# Substitutions in a minibinder against a syntaxin N-terminal domain-containing protein

The target is a syntaxin N-terminal domain-containing protein from Pentapetalae.

Target sequence: MDAANRLSAIAAEMGQLQNEIQQHHRVLNSFLRSVRTMDPARKEARIRATRERIEGLEERQQALRAEQQTLIVHGALGRLED

Starting binder sequence: SIWYILFDALQRIGANPGKPKAFEAAYRAFITLVEERMAEDKAEGSEGARREYRMLLRLRAGARRLHRRVEAR

Modelled complex:
Amino acid sequence: MDAANRLSAIAAEMGQLQNEIQQHHRVLNSFLRSVRTMDPARKEARIRATRERIEGLEERQQALRAEQQTLIVHGALGRLED
Amino acid sequence: SIWYILFDALQRIGANPGKPKAFEAAYRAFITLVEERMAEDKAEGSEGARREYRMLLRLRAGARRLHRRVEAR
């Protein structure tokens, strides 16, 4: 099993996801604190869209964590079973 | 618990000197998983979360010791 390559790829994607989540949180915080410069309905729509993007990225992170657990266990079993 | 299963798996991977990159990748993943759970447990603060936090501290220390032994080979 090529667990090391997959674990390294997961680590890289997790880093990218964390950077994207942080960026979206900065955008979200700026909307929540801003002096009003746009229509309230548009502002609310932008906030909802940003929260949805964060949620999607967080779901991806959880899937990758589950895969990390599986690969650690699988790697130990694969070596013993070979 | 899942944490003991993962730690046992990490020990088994570390016992094989033929795959040092696999061990390093598994070790880094294990530490990340542990530290994320520790942060969640600390934020929760319940008695159960504090007990798990203390157990995770011990597993992290054990994993770090294992990592040092593997690196010394």

All structures and outcomes here come from computational prediction, not from experiment.

## Helix 2 and the contacts near the target's tail

The binder is first changed by Thr32Ser, and the predicted result is stronger binding. Neither threonine nor serine at this helix 2 position keeps a steady contact with the target, so the contacts do not explain the gain. This mutant becomes the working design.

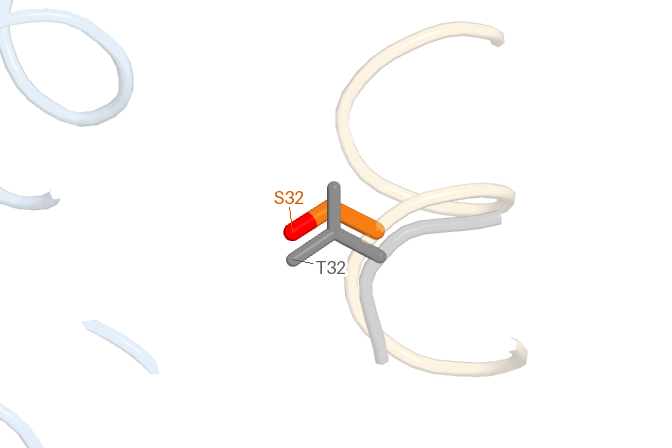
Thr32Ser, with the old side chain gray and the new one orange; target residues, blue in other close-ups, are too distant to appear. Only one of the repeated predictions is pictured each time, with dashes for its possible hydrogen bonds; the text follows the consensus of the predictions, so the two can differ.

Following Arg12Met/Lys19Glu, the binder is expected to hold the target far less tightly. On helix 1, Arg12 only grazes target Ala76, whereas Met12 lies against both Ala76 and Leu80, and the binder shifts position. Loop residue 19 has no steady partner as either lysine or glutamate. Losing positive charge and adding negative charge near the target's acidic tail may be unfavorable, but neither substitution can be blamed alone. Both are dropped.

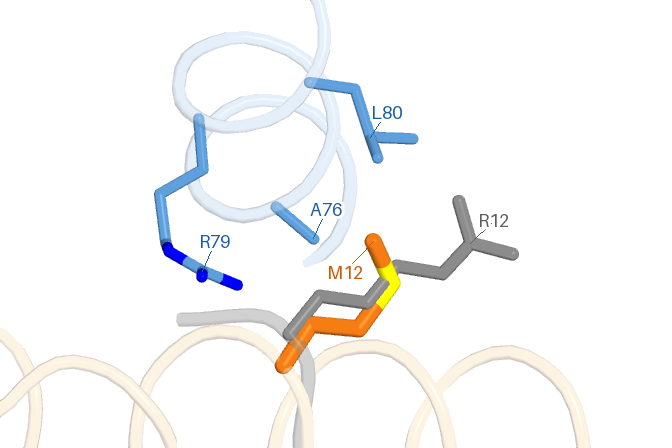
Arg12Met with target Ala76, Arg79 and Leu80.

With Lys19Arg/Glu36Asp, the modelled complex shows improved binding. Where Lys19 has no lasting contact, Arg19 hydrogen-bonds to the backbone of target Leu80 and rests against Leu80 and Asp82. On helix 2, the shorter Asp36 preserves the contact and salt bridge that Glu36 makes with target Arg65. Either substitution could be responsible, and both enter the working design.

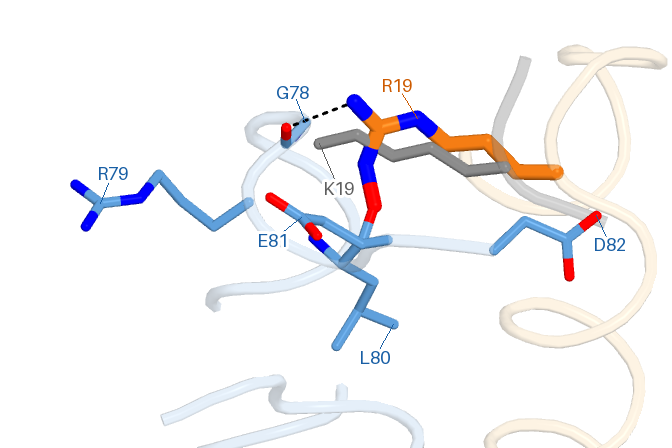
Lys19Arg with the target's tail, Gly78 through Asp82.

## The helices beside target Ile72

The next mutant carries Phe30Val, which impairs predicted binding. Both side chains, on helix 2, only brush target Ile72, while binder Arg19 loses its contact with target Asp82. The large ring may support the binder's own helices better than a small, branched valine does. Phe30 stays.

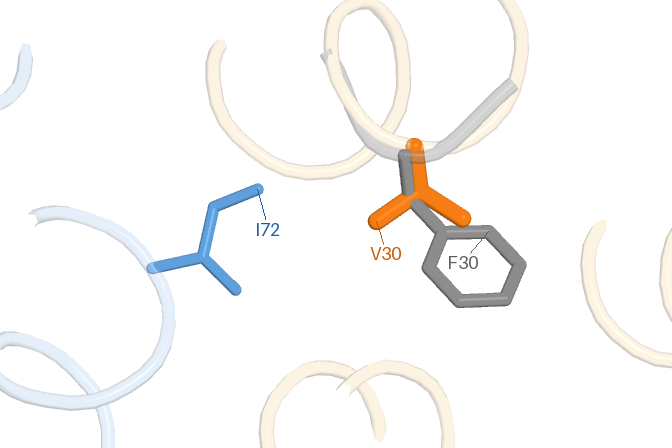
Phe30Val with target Ile72.

After Ile13Tyr, the binder is predicted to bind less tightly. Ile13, on helix 1, covers target Gly75 and Ala76. Tyrosine keeps those contacts and adds target Ile72, while binder Arg19 again parts from target Asp82. The shallow surface formed by glycine and alanine probably suits a compact aliphatic group better than a long ring with a polar tip. Ile13 is retained.

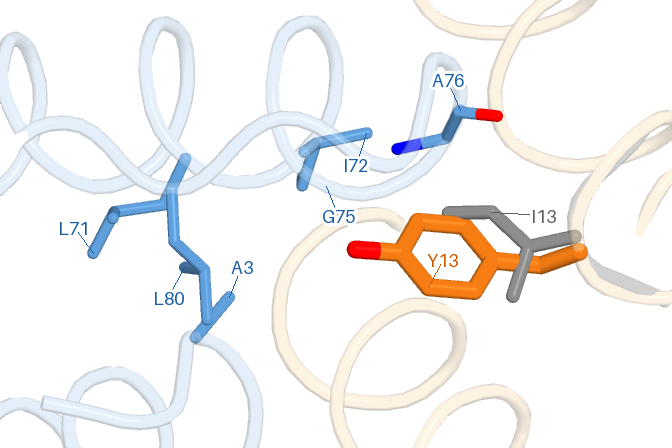
Ile13Tyr with nearby target residues, including Ile72, Gly75 and Ala76.

## The binder's loop and the early turns of helix 2

Following Arg19Gly, the complex shows essentially unchanged computed binding. Glycine gives up the hydrogen bond to target Leu80 and all steady contact with the tail. Those interactions therefore seem dispensable, which suggests, without proving, that Asp36 contributes to the earlier gain. The working design keeps Arg19.

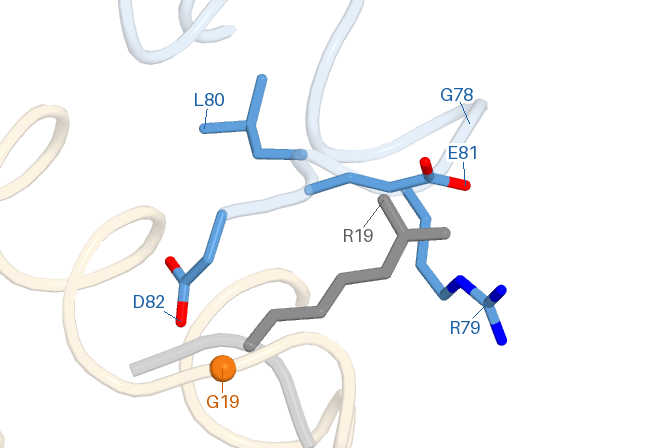
Arg19Gly with target Gly78 through Asp82.

Changing the binder by Pro20Asn has no net effect on predicted binding. Pro20, at the start of helix 2, makes a glancing contact with target Asp82, and asparagine has no steady partner. Neither that contact nor proline's rigidity appears essential. The substitution is not carried forward.

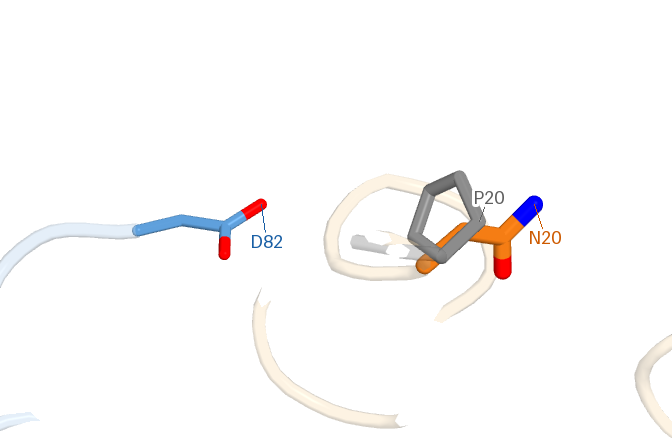
Pro20Asn with target Asp82.

With Ala26Phe, the binder is expected to bind far less tightly. Ala26, on helix 2, lightly touches target Leu7 and Ile72. Phenylalanine presses against target Ile72 and Gly75, and the binder moves. Its Leu6 trades target Gln69 for Val73, its Ala9 trades target Ile72 for Ala76, and its Arg12 leaves Ala76. The ring probably acts as a wedge where the helices need to approach closely. Ala26 stays.

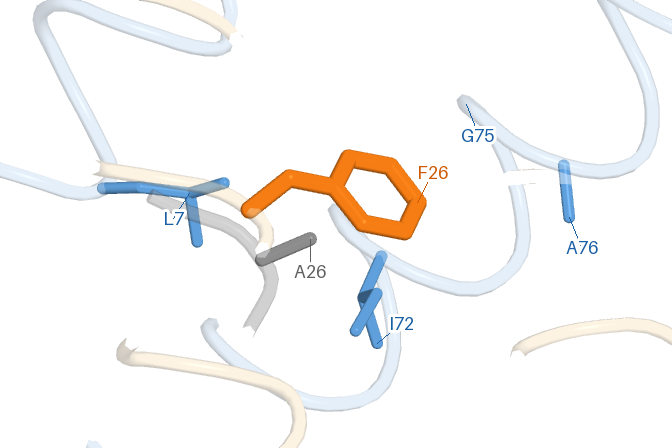
Ala26Phe with target Leu7, Ile72, Gly75 and Ala76.

After Pro20His, the modelled complex shows about the same binding. Histidine lacks proline's faint contact with target Asp82, and binder Arg19 also loses touch with that residue. As with asparagine, the result suggests a tolerant position at the edge of the interface. Pro20 remains.

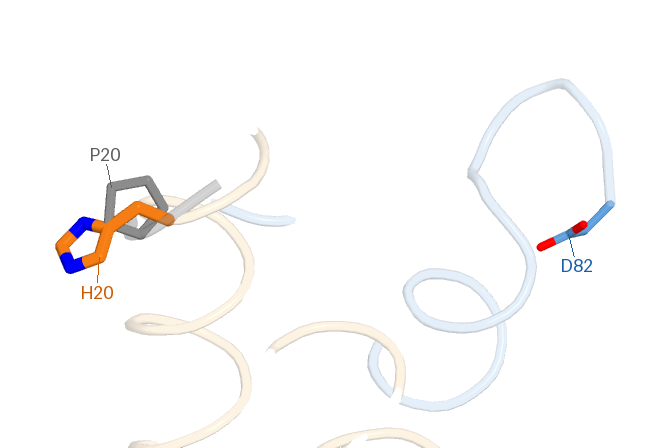
Pro20His with target Asp82.

The loop substitution Arg19Ser brings no net change in predicted binding. Serine merely skims target Leu80, without arginine's hydrogen bond or its reach to target Asp82. This agrees with the glycine mutant: a grip on the tail seems to add little. The working design is unchanged.

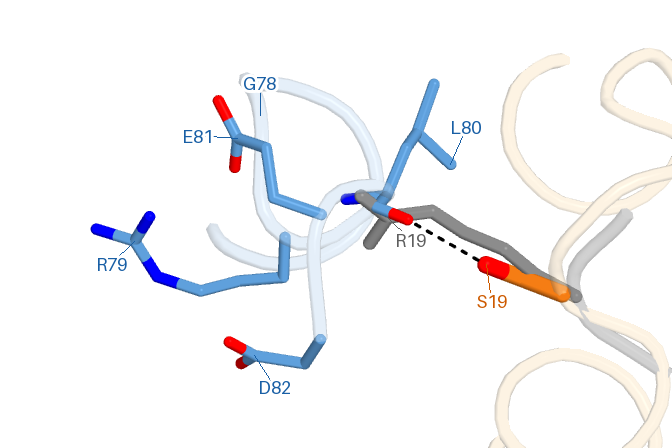
Arg19Ser with target Gly78 through Asp82.

## Helix 1 and position 22

Following Ile2Arg, the binder is predicted to bind about as tightly as the working design. Either residue, near the start of helix 1, makes only marginal contact with target Gln69, which may be why a charge is tolerated. Binder Arg19 loses target Asp82 at no evident cost. Ile2 is kept.

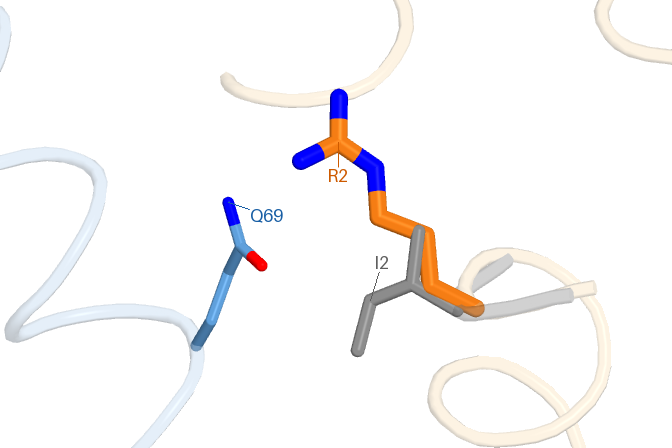
Ile2Arg with target Gln69.

With Ala9Leu/Ala22His, the complex shows severely impaired computed binding. In the working design, Ala9 on helix 1 sits against target Ile72, while Ala22 on helix 2 meets target Leu80 and makes a backbone hydrogen bond to Asp82. The mutant cannot be placed reliably on the target, so its contacts are unknown. Leucine may crowd Ile72, but the histidine could also be responsible. Neither is adopted.

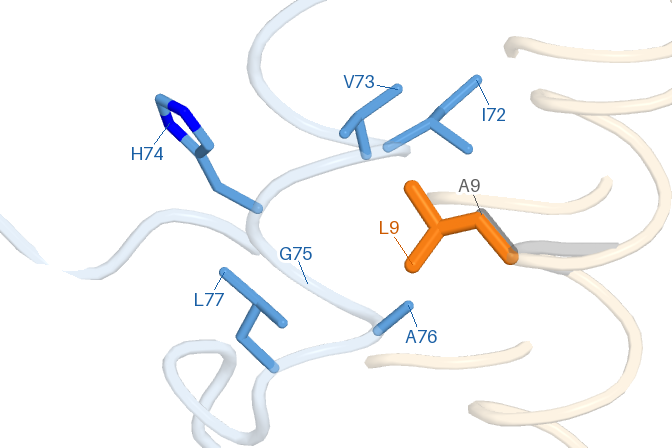
Ala9Leu, laid onto the working design's pose, with target Ile72 through Leu77.

The binder is next changed by Arg12Lys, with no net effect on predicted binding. Lysine lies against target Ala76 just as arginine does. Both offer a long aliphatic stem and a positive tip, which plausibly makes them interchangeable here. Arg12 stays.

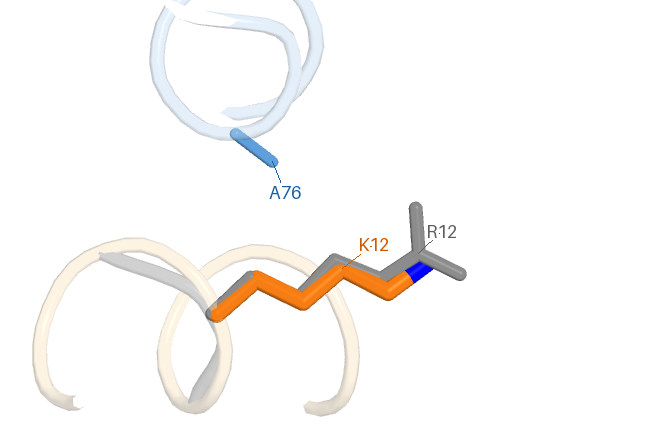
Arg12Lys with target Ala76.

After Leu10Ile, the binder is expected to hold the target about as tightly as before. Both isomers on helix 1 just reach target Ile72, so moving the branch point probably alters little at the interface. The contact between binder Arg19 and target Asp82 disappears here too. Leu10 is retained.

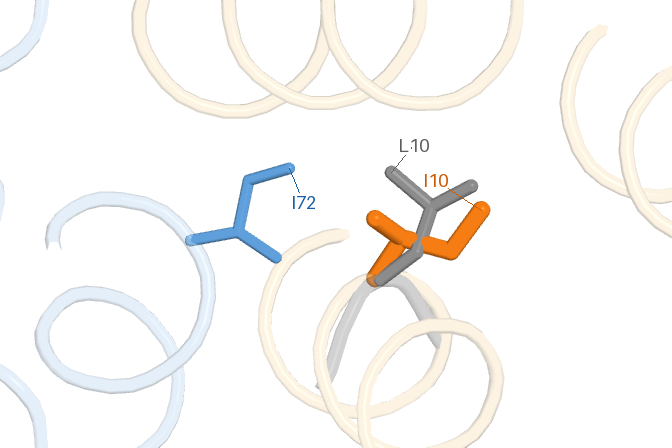
Leu10Ile with target Ile72.

Following Leu6Phe, the modelled complex shows much weaker binding. Leu6, on helix 1, nestles against target Gln69 and Ile72, but with phenylalanine no dependable bound arrangement emerges. Both residues are hydrophobic, so the likely difficulty is fitting a larger, rigid ring against the target helix. Leu6 stays.

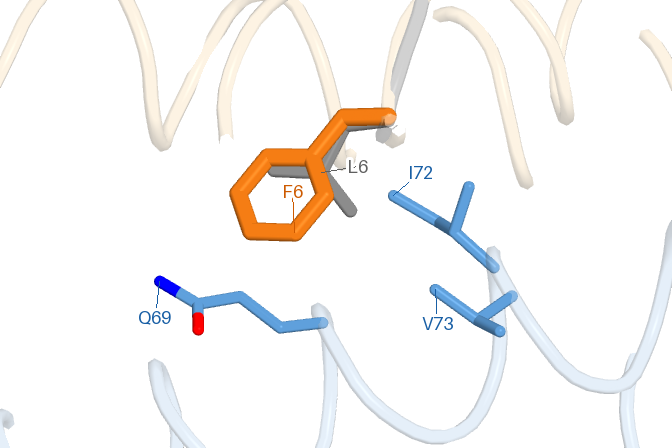
Leu6Phe, laid onto the working design's pose, with target Gln69, Ile72 and Val73.

Changing the binder by Ala22Leu enhances predicted binding. Alanine contacts target Leu80 and Asp82 in the tail, whereas leucine settles against Ala3 and Ala4 on the target's first helix. Binder Arg19 also lets go of Asp82. A nonpolar patch on a helix plausibly offers a firmer seat than the end of the chain does. Leu22 joins the working design.

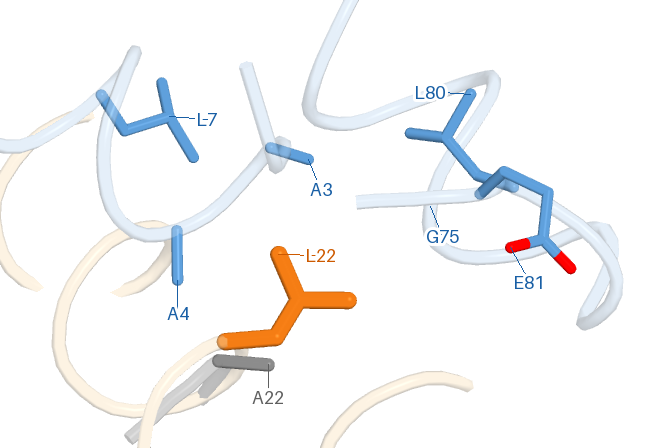
Ala22Leu with nearby target residues, including Ala3, Ala4, Leu7 and Leu80.

## The whole interface

The best design overall carries Lys19Arg/Ala22Leu/Thr32Ser/Glu36Asp. Its predicted binding is far better than that of the starting binder, and its interface is modelled with confidence.

Final binder sequence: SIWYILFDALQRIGANPGRPKLFEAAYRAFISLVEDRMAEDKAEGSEGARREYRMLLRLRAGARRLHRRVEAR

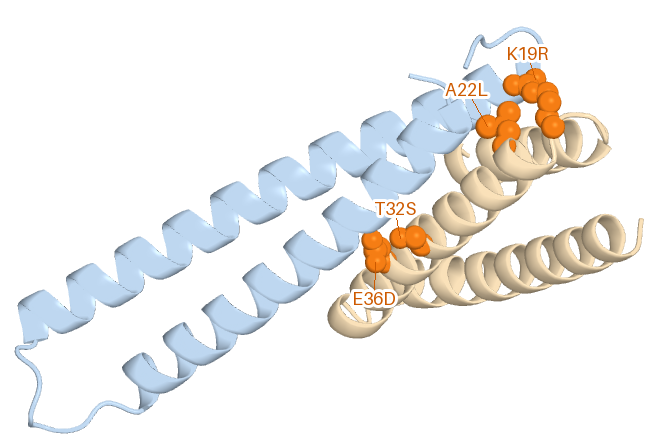
The final complex, with the target pale blue, the binder pale orange and the side chains that differ from the start shown as orange spheres.

The predictions favor a close-fitting, mostly aliphatic face across two binder helices. On helix 1, Leu6 meets target Gln69 and Ile72, Ala9 meets Ile72, and Ile13 covers Ile72, Gly75 and Ala76. Arginine or lysine serves at binder position 12, beside target Ala76.

On helix 2, they favor leucine over alanine at position 22, against target Ala3 and Ala4, and a small residue at position 26. Binder Ala25 contacts target Ala4 and Leu7, binder Ala29 contacts Gln68, and binder Leu33 contacts Arg65 and Gln69, although alternatives at these positions are untested. An acidic residue at position 36 pairs with target Arg65. Binder Phe30 and Ser32 are preferred to valine and threonine respectively, despite little direct contact.

Binder positions 2, 10, 19 and 20 tolerate the single substitutions tried, and contacts with the target's tail appear optional: in the final design, Arg19 hydrogen-bonds to the backbone of target Gly75 instead. The predictions disfavor the pairs Arg12Met/Lys19Glu and Ala9Leu/Ala22His, and they argue against aromatic bulk at binder positions 6, 13 and 26, around target Ile72.